Designing a minibinder against a DUF2384 domain-containing protein from Chitinophaga

Target sequence: MNASPVKGKSGKEEREKSFVKKGGGDLLDSFESILGLQTIMFTEKEKIVKRGISKEQLAAIKEVFEFDYNTLSDLLAVTDRTLHLKKGKETFSMIVSDRIMALVELYSYGYAVFGDKDLFHTWMKSPNRALGGRMPLEVIETHPGLLEVRSLIRKVRKGV

Starting binder sequence: MQTLEELLREMIEDFDAFDSALEFLEQRARGTRAGRRFKRRVIRQARALRRYYRDRIEEHARRQ

The predicted pose of the binder on its target:
């Protein structure tokens, strides 16, 4: 009779719909706050950067966006040794924290626009004609490149 | 007021981004559920963008 009802699995769908977020205090400490960061006002992001992003927060970001430390080292322009010297609540410099924030903004936006983390990761690792045949992942190693990749993502978003 | 040249350049850049996205999907995401969903979205957006630019070009011509 009713063979089909039933399997309410709310967690995954709510995670996808929760990317519209507000608030400041413990941003970058939860899966939901990290995924929603691109919707947060610049004043809150600026406060976080000036306070400094902690190693704990970076570890959460790494987990959410599925980076490895070699990739983070390249993207943040710091050595693996520098990344390992920080522990727990110790914070990175404002320059490094600003770079971490830019990565979180880009990836949270990319996850939202593409609607699928694996599709977005594949796109980031694929040669792209609009980038002269380079992968977005290598292009975002510089600030001008990061802005260009964000522009590409924006152009395919709904609501021109 | 945006010039016609600026409007056309904006349009070309936007459609180049869609062409690049469709090329990606054909080459790297063919046959996946996520790829098919994103492709439908990209095509729908491109159609909306075509209408948008048609309207803006017509408006520009009226302001001659």

All structures here are computed rather than measured, so read every effect on binding as a prediction.

Step 1. With glutamine in place of Glu23 in the binder's first helix and glutamate in place of Gln45 in its second, the predicted interaction is undermined. Glu23 forms a salt bridge with target Arg129, and Gln45 hydrogen-bonds to the backbone of target Arg157 and Gly159. The variant cannot be placed reliably. Losing either the charge or the amide donor could be responsible, and the starting design remains the current lead.

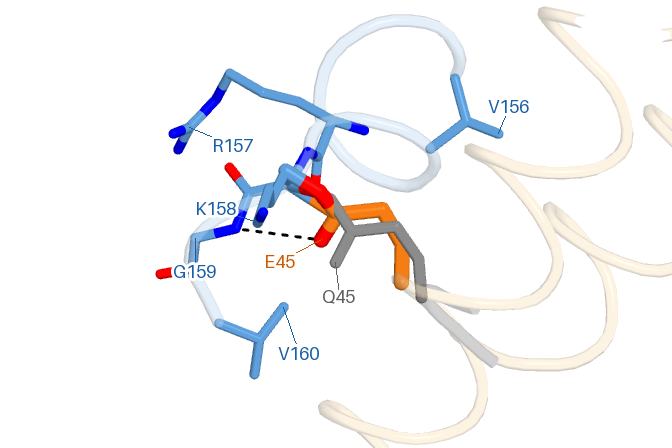
Glutamate (orange) in place of binder Gln45 (gray), with target residues Val156 through Val160 in blue. Here and below, any dashes link polar atoms that lie close in one sampled model; a bond that most other predictions lack is treated as absent in the text.

Step 2. On this prediction, glutamate in place of Ala17 in the first helix would make binding weaker. The alanine lies against target Lys155. An acid might seem a natural partner for lysine, but no dependable binding arrangement emerges, perhaps because the site has room only for a small side chain. Alanine stays.

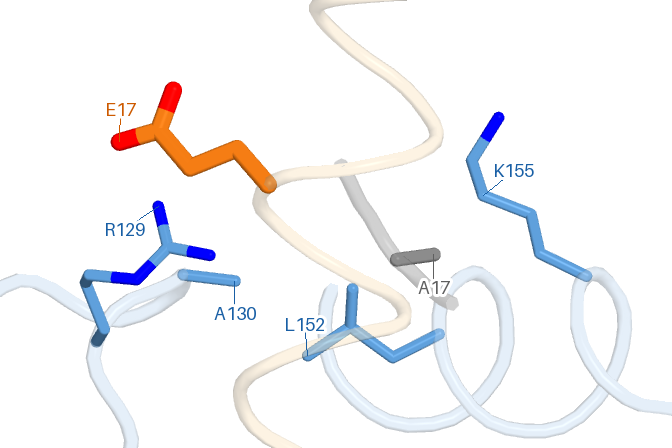
Glutamate in place of Ala17, overlaid on the earlier pose, with target Arg129, Ala130, Leu152 and Lys155.

Step 3. Phenylalanine in place of Leu25 in the binder's first helix, when compared with the current lead, produces looser predicted binding. Leucine only grazes target Leu119. A larger ring could in principle close that gap, but the variant's position is uncertain and the contacts offer no explanation. Leucine is retained.

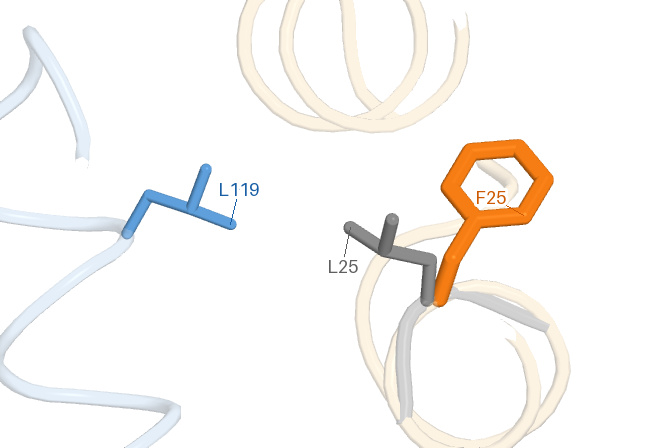
Phenylalanine in place of Leu25, with target Leu119.

Step 4. Per the model, binding with tryptophan in place of Phe24 moves downward relative to the current lead. This first-helix phenylalanine nestles among target Leu119, Thr122, Trp123 and Ser126. Tryptophan gives no trustworthy pose, suggesting that its larger ring fits the pocket poorly, and the mutation is dropped.

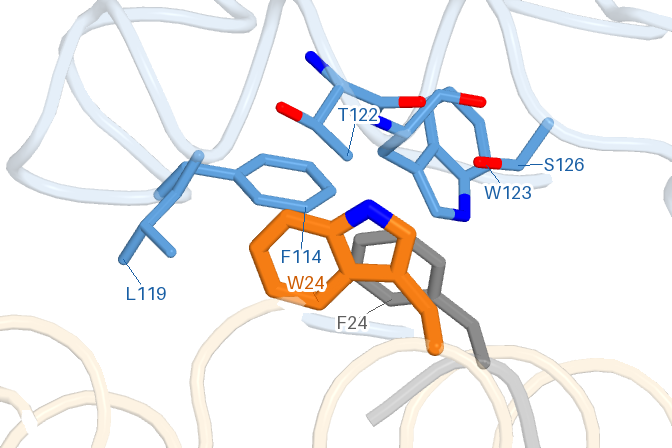
Tryptophan in place of Phe24, with target Leu119, Thr122, Trp123 and Ser126.

Step 5. Due to phenylalanine in place of Asp14 and methionine in place of Phe38, the modelled interaction is reinforced. In the first helix, position 14 trades a salt bridge with target Lys155 for packing against target Lys155, Gly159 and Val160. In the second, methionine keeps the old ring's contacts with target Phe114 and Leu119 but loses Val113 and Val156. Covering more nonpolar surface at the target's C-terminal end may help, though neither mutation is tested alone. Both carry forward.

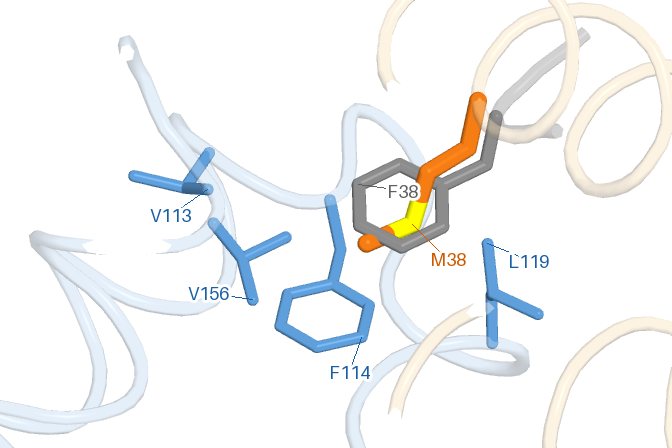
Methionine in place of Phe38, with target Val113, Phe114, Leu119 and Val156.

Step 6. On this prediction, histidine in place of Phe18 in the first helix would make binding much stronger. In the current lead, phenylalanine merely brushes target Lys155, Val156 and Gly159. Histidine hydrogen-bonds to the Lys155 backbone and rests against Val156, so its advantage probably lies in combining a flat ring with polar nitrogens. Binder Glu13 also gains a salt bridge with target Lys155, and binder Met38 reaches target Val156. The mutation is kept.

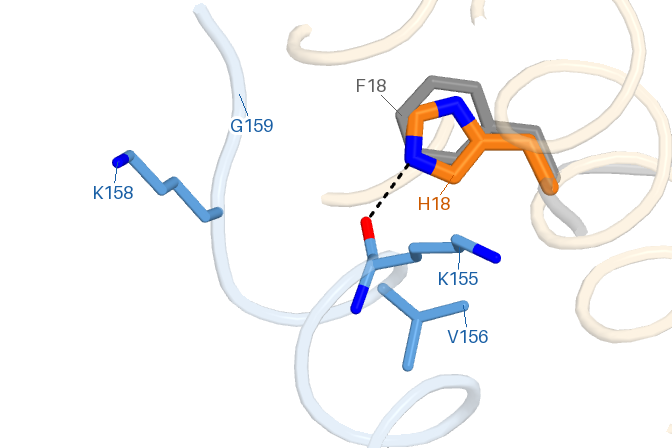
Histidine in place of Phe18, with target Lys155, Val156, Lys158 and Gly159.

Step 7. Glycine in place of Leu49 in the binder's second helix, when compared with the current lead, produces tighter predicted binding. Leucine's contact with target Val160 all but disappears. Binder His18 gains packing with target Lys155, and binder Gln45 with target Val156. Meanwhile, binder Glu13 and Phe14 lose their interactions with target Lys155, and binder Asp16 loses a salt bridge to target Arg129. Glycine usually destabilizes helices, but removing bulk may let neighboring residues settle better. It joins the current lead.

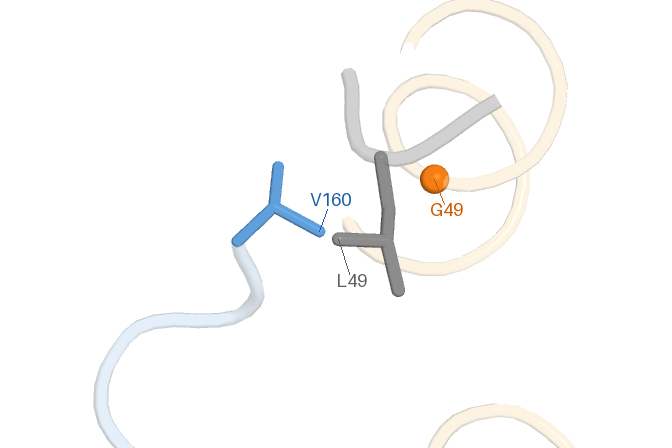
Glycine in place of Leu49, with target Val160.

Step 8. Per the model, binding with threonine in place of Ser20 in the first helix moves downward. Serine hydrogen-bonds to target Asn128, whereas threonine bonds to target Arg129. Binder Asp16 recovers its salt bridge, but binder His18 loses its packing with target Lys155 and Val156, and binder Gln45 with Val156. The extra methyl group may nudge the binder out of position. Serine stays.

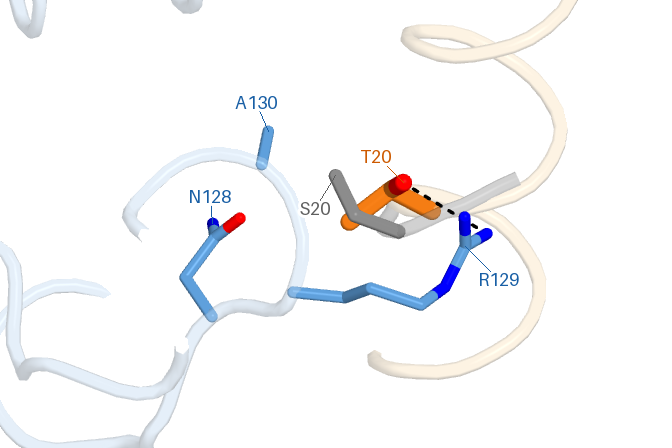
Threonine in place of Ser20, with target Asn128, Arg129 and Ala130.

Step 9. Due to histidine in place of Tyr53 in the second helix, the predicted interaction is severely undermined. Tyrosine leans on target Val160, which the smaller, more polar ring scarcely reaches. Binder His18 and Gln45 also lose their packing with target Val156, although binder Asp16 regains its salt bridge. The cost may reflect this wider shift as much as the local gap. Tyrosine is retained.

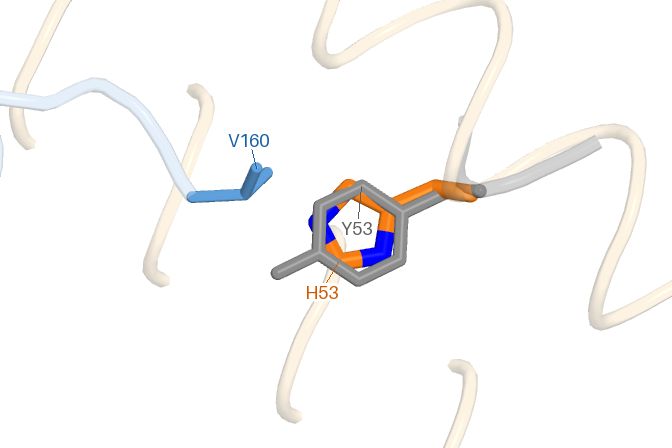
Histidine in place of Tyr53, with target Val160.

Step 10. On this prediction, isoleucine in place of Phe24 together with glutamate in place of Gln45 would make binding much weaker. Phe24 fills the pocket around target Trp123, while Gln45 now hydrogen-bonds to the backbone of target Val156 and Arg157. The variant has no reliable placement. Isoleucine lacks the aromatic face, and charged glutamate cannot donate a hydrogen bond to a carbonyl, so either could do harm. Neither is kept.

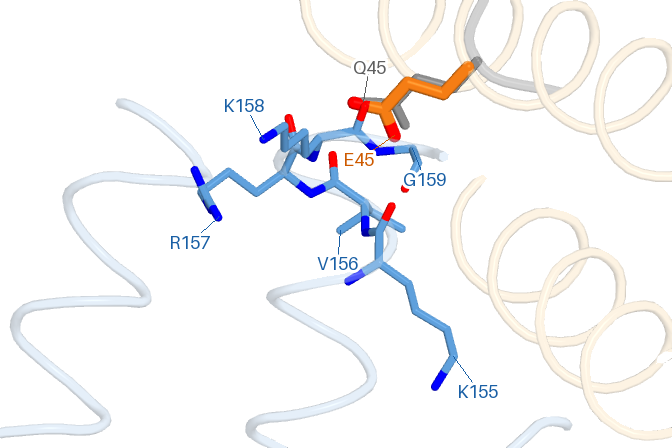
Glutamate in place of Gln45, overlaid on the earlier pose, with target Lys155 through Gly159.

Step 11. Leucine in place of His18 in the binder, when compared with the current lead, produces far looser predicted binding. Leucine still touches target Lys155, but cannot hydrogen-bond to its backbone and no longer rests on target Val156. Binder Arg41 and Gln45 also lose their hydrogen bonds to that valine's backbone. With both leucine and phenylalanine faring worse, histidine's polar ring appears to matter, and it stays.

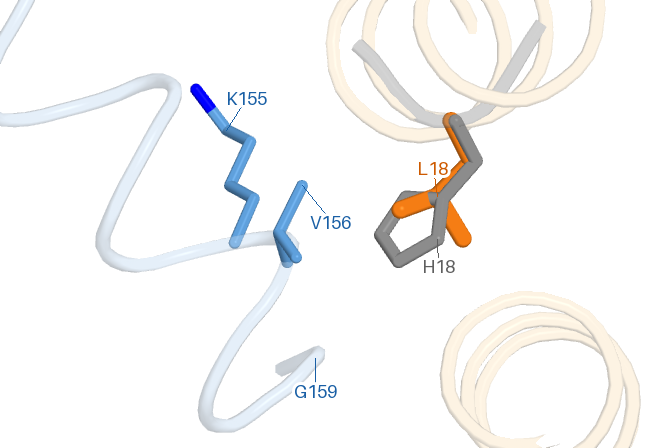
Leucine in place of His18, with target Lys155, Val156 and Gly159.

Step 12. Per the model, binding with valine in place of Arg41 in the second helix moves sharply downward. Arginine hydrogen-bonds to the backbone of target Val113 and Val156, linking separate stretches of the chain. Valine, short and nonpolar, only skims target Arg157. Gains elsewhere, including contact between binder Ala21 and target Val156, apparently cannot replace that link. The mutation is discarded.

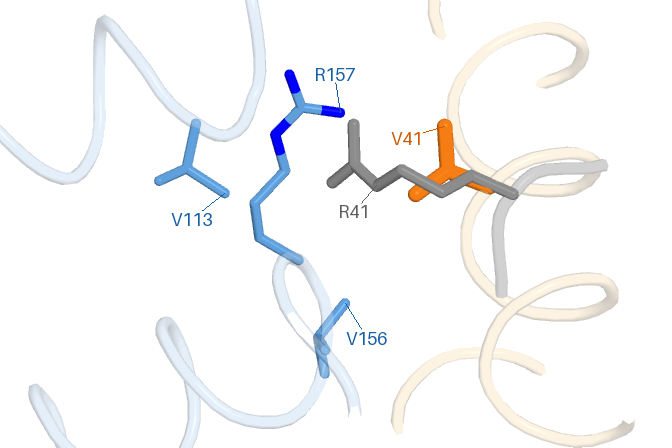
Valine in place of Arg41, with target Val113, Val156 and Arg157.

Step 13. Due to tryptophan in place of Glu23 and glutamate in place of Tyr52, the computed interaction is greatly undermined. In the current lead, Glu23 pairs with target Arg129, and Tyr52 in the second helix covers target Val160. How the variant sits is unresolved. Removing a charge partner and setting a charge beside a nonpolar residue are both plausible costs, which this step cannot separate. Both mutations are dropped.

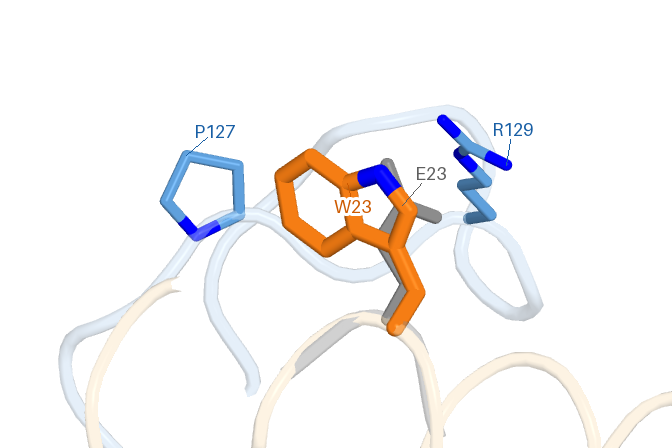
Tryptophan in place of Glu23, with target Pro127 and Arg129.

Step 14. On this prediction, tryptophan in place of Gln45 would make binding much weaker. The ring contacts target Val113, Val156, Arg157 and Val160, but glutamine's backbone hydrogen bonds vanish. Binder Glu10 and Phe14 now engage target Lys158, while Phe14 leaves target Gly159 and Val160, and binder His18 loses its bond to target Lys155. Added bulk seems a poor substitute for well-placed hydrogen bonds here. Glutamine remains.

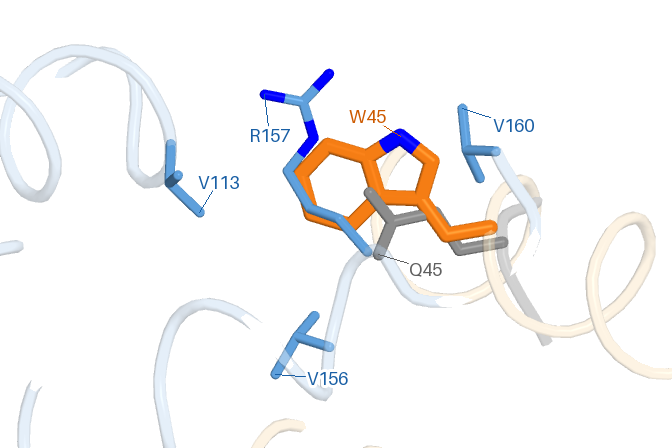
Tryptophan in place of Gln45, with the old binder overlaid on the new pose beside target Val113, Val156, Arg157 and Val160.

Step 15. Tryptophan in place of Phe24, tried again and compared with the current lead, produces far looser predicted binding. Phenylalanine still occupies the pocket formed by target Leu119, Thr122, Trp123 and Ser126, and tryptophan again leaves the complex poorly defined. The mutations adopted since step 4 do not appear to make room for it, so phenylalanine stays.

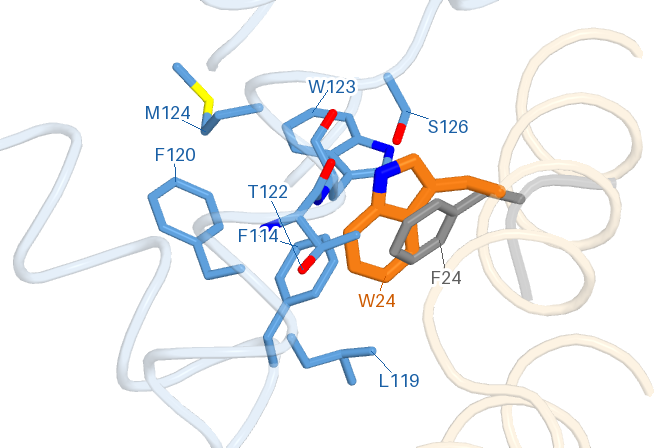
Tryptophan in place of Phe24, overlaid on the earlier pose, with target residues including Leu119, Thr122, Trp123 and Ser126.

Step 16. Per the model, binding with leucine in place of Asp16 in the first helix moves upward relative to the current lead. Aspartate, without its earlier salt bridge, makes only glancing contact with target Ala130. Leucine lies against both target Arg129 and Ala130, plausibly using the nonpolar stem of the arginine. Binder Gln45 loses contact with target Lys158, and binder Tyr53 with target Val160, so those contacts seem dispensable. Leucine carries forward.

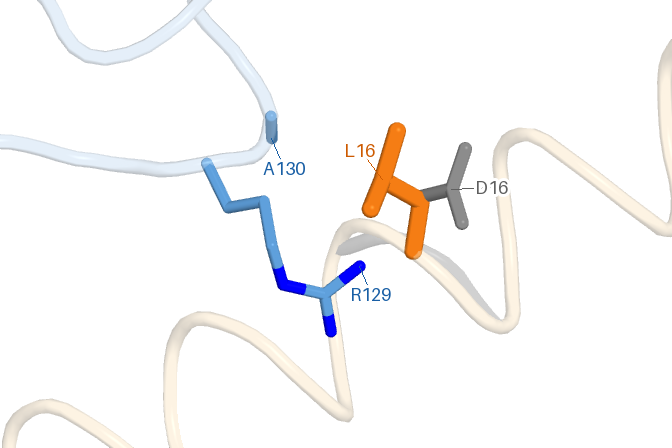
Leucine in place of Asp16, with target Arg129 and Ala130.

Step 17. With tyrosine in place of Leu16 and leucine in place of Ala17, the predicted interaction is badly undermined. Leu16 rests on target Arg129 and Ala130, and Ala17 on target Lys155. Enlarging both yields no credible pose. Crowding at position 17 would agree with step 2, but the tyrosine may contribute too. Neither mutation is kept.

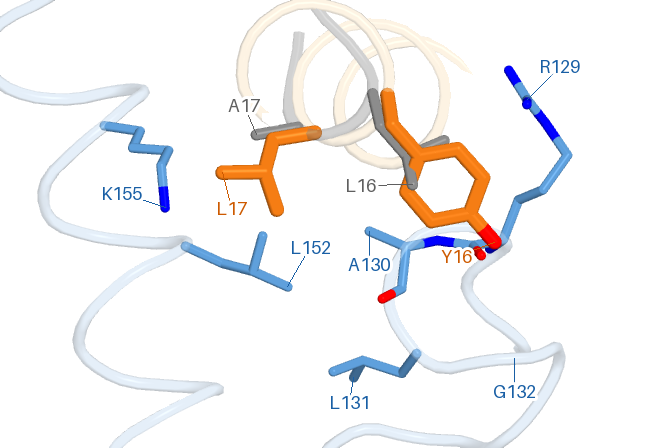
Tyrosine in place of Leu16 and leucine in place of Ala17, overlaid on the earlier pose, with target Arg129, Ala130, Leu152 and Lys155.

Step 18. On this prediction, tryptophan in place of Phe14 and arginine in place of Gly35 would make binding much weaker. Phe14 covers target Gly159 and Val160, while Gly35 in the second helix sits just within reach of target Leu119. The variant cannot be positioned with confidence. An oversized ring or a long charged side chain beside that leucine could be responsible. The current lead is unchanged.

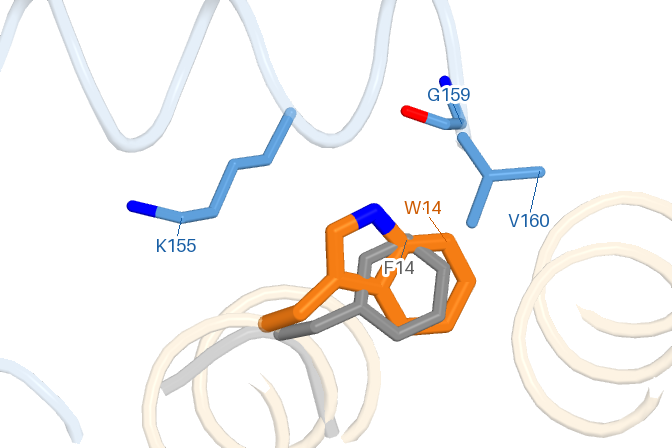
Tryptophan in place of Phe14, overlaid on the earlier pose, with target Lys155, Gly159 and Val160.

Step 19. Glutamate in place of Ser20 in the binder, when compared with the current lead, produces looser predicted binding. Glutamate lies along target Asn128 and Arg129, exchanging serine's hydrogen bond to Asn128 for one to the Arg129 backbone. Target Leu119 gains contact with binder Leu25 but loses binder Met38, and binder Tyr53 returns to target Val160. As with threonine, a larger side chain seems to forfeit a useful bond to Asn128. Serine is retained.

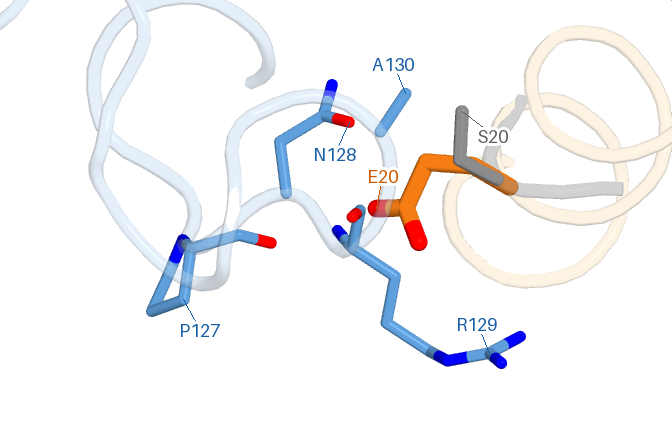
Glutamate in place of Ser20, with target Pro127, Asn128, Arg129 and Ala130.

The best design overall comes from step 16 and is predicted to bind far better than the start. It carries Phe14, Leu16, His18, Met38 and Gly49.

Final binder sequence: MQTLEELLREMIEFFLAHDSALEFLEQRARGTRAGRRMKRRVIRQARAGRRYYRDRIEEHARRQ

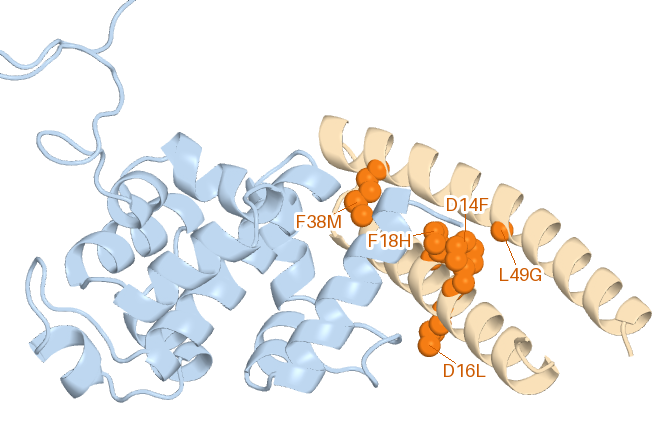
The final complex, with the target pale blue, the binder pale orange and side chains that differ from the start as orange spheres.

The predictions favor a binder that hydrogen-bonds to the target backbone from Lys155 to Arg157. Binder His18, Arg41 and Gln45 do this work, and a more hydrophobic replacement at each sharply weakens modelled binding. Along the target's loop from Ser126 to Ala130, they favor a small serine at binder position 20 facing target Asn128, and leucine at 16 against target Arg129 and Ala130. Binder Glu23 and Arg28 add polar contacts there, though neither is tested alone.

For packing, the predictions favor a close match in size: phenylalanine at binder position 24 beside target Trp123, alanine at 17, glycine over leucine at 49, and tyrosine over histidine at 53. Binder Phe14, at the target's C-terminal end, and Met38, beside target Phe114 and Leu119, are supported only as a pair. The changes to avoid are tryptophan at 24 or 45, phenylalanine at 25, larger side chains at 17 or 20, and trading the backbone hydrogen bonds at 18, 41 or 45 for nonpolar contact.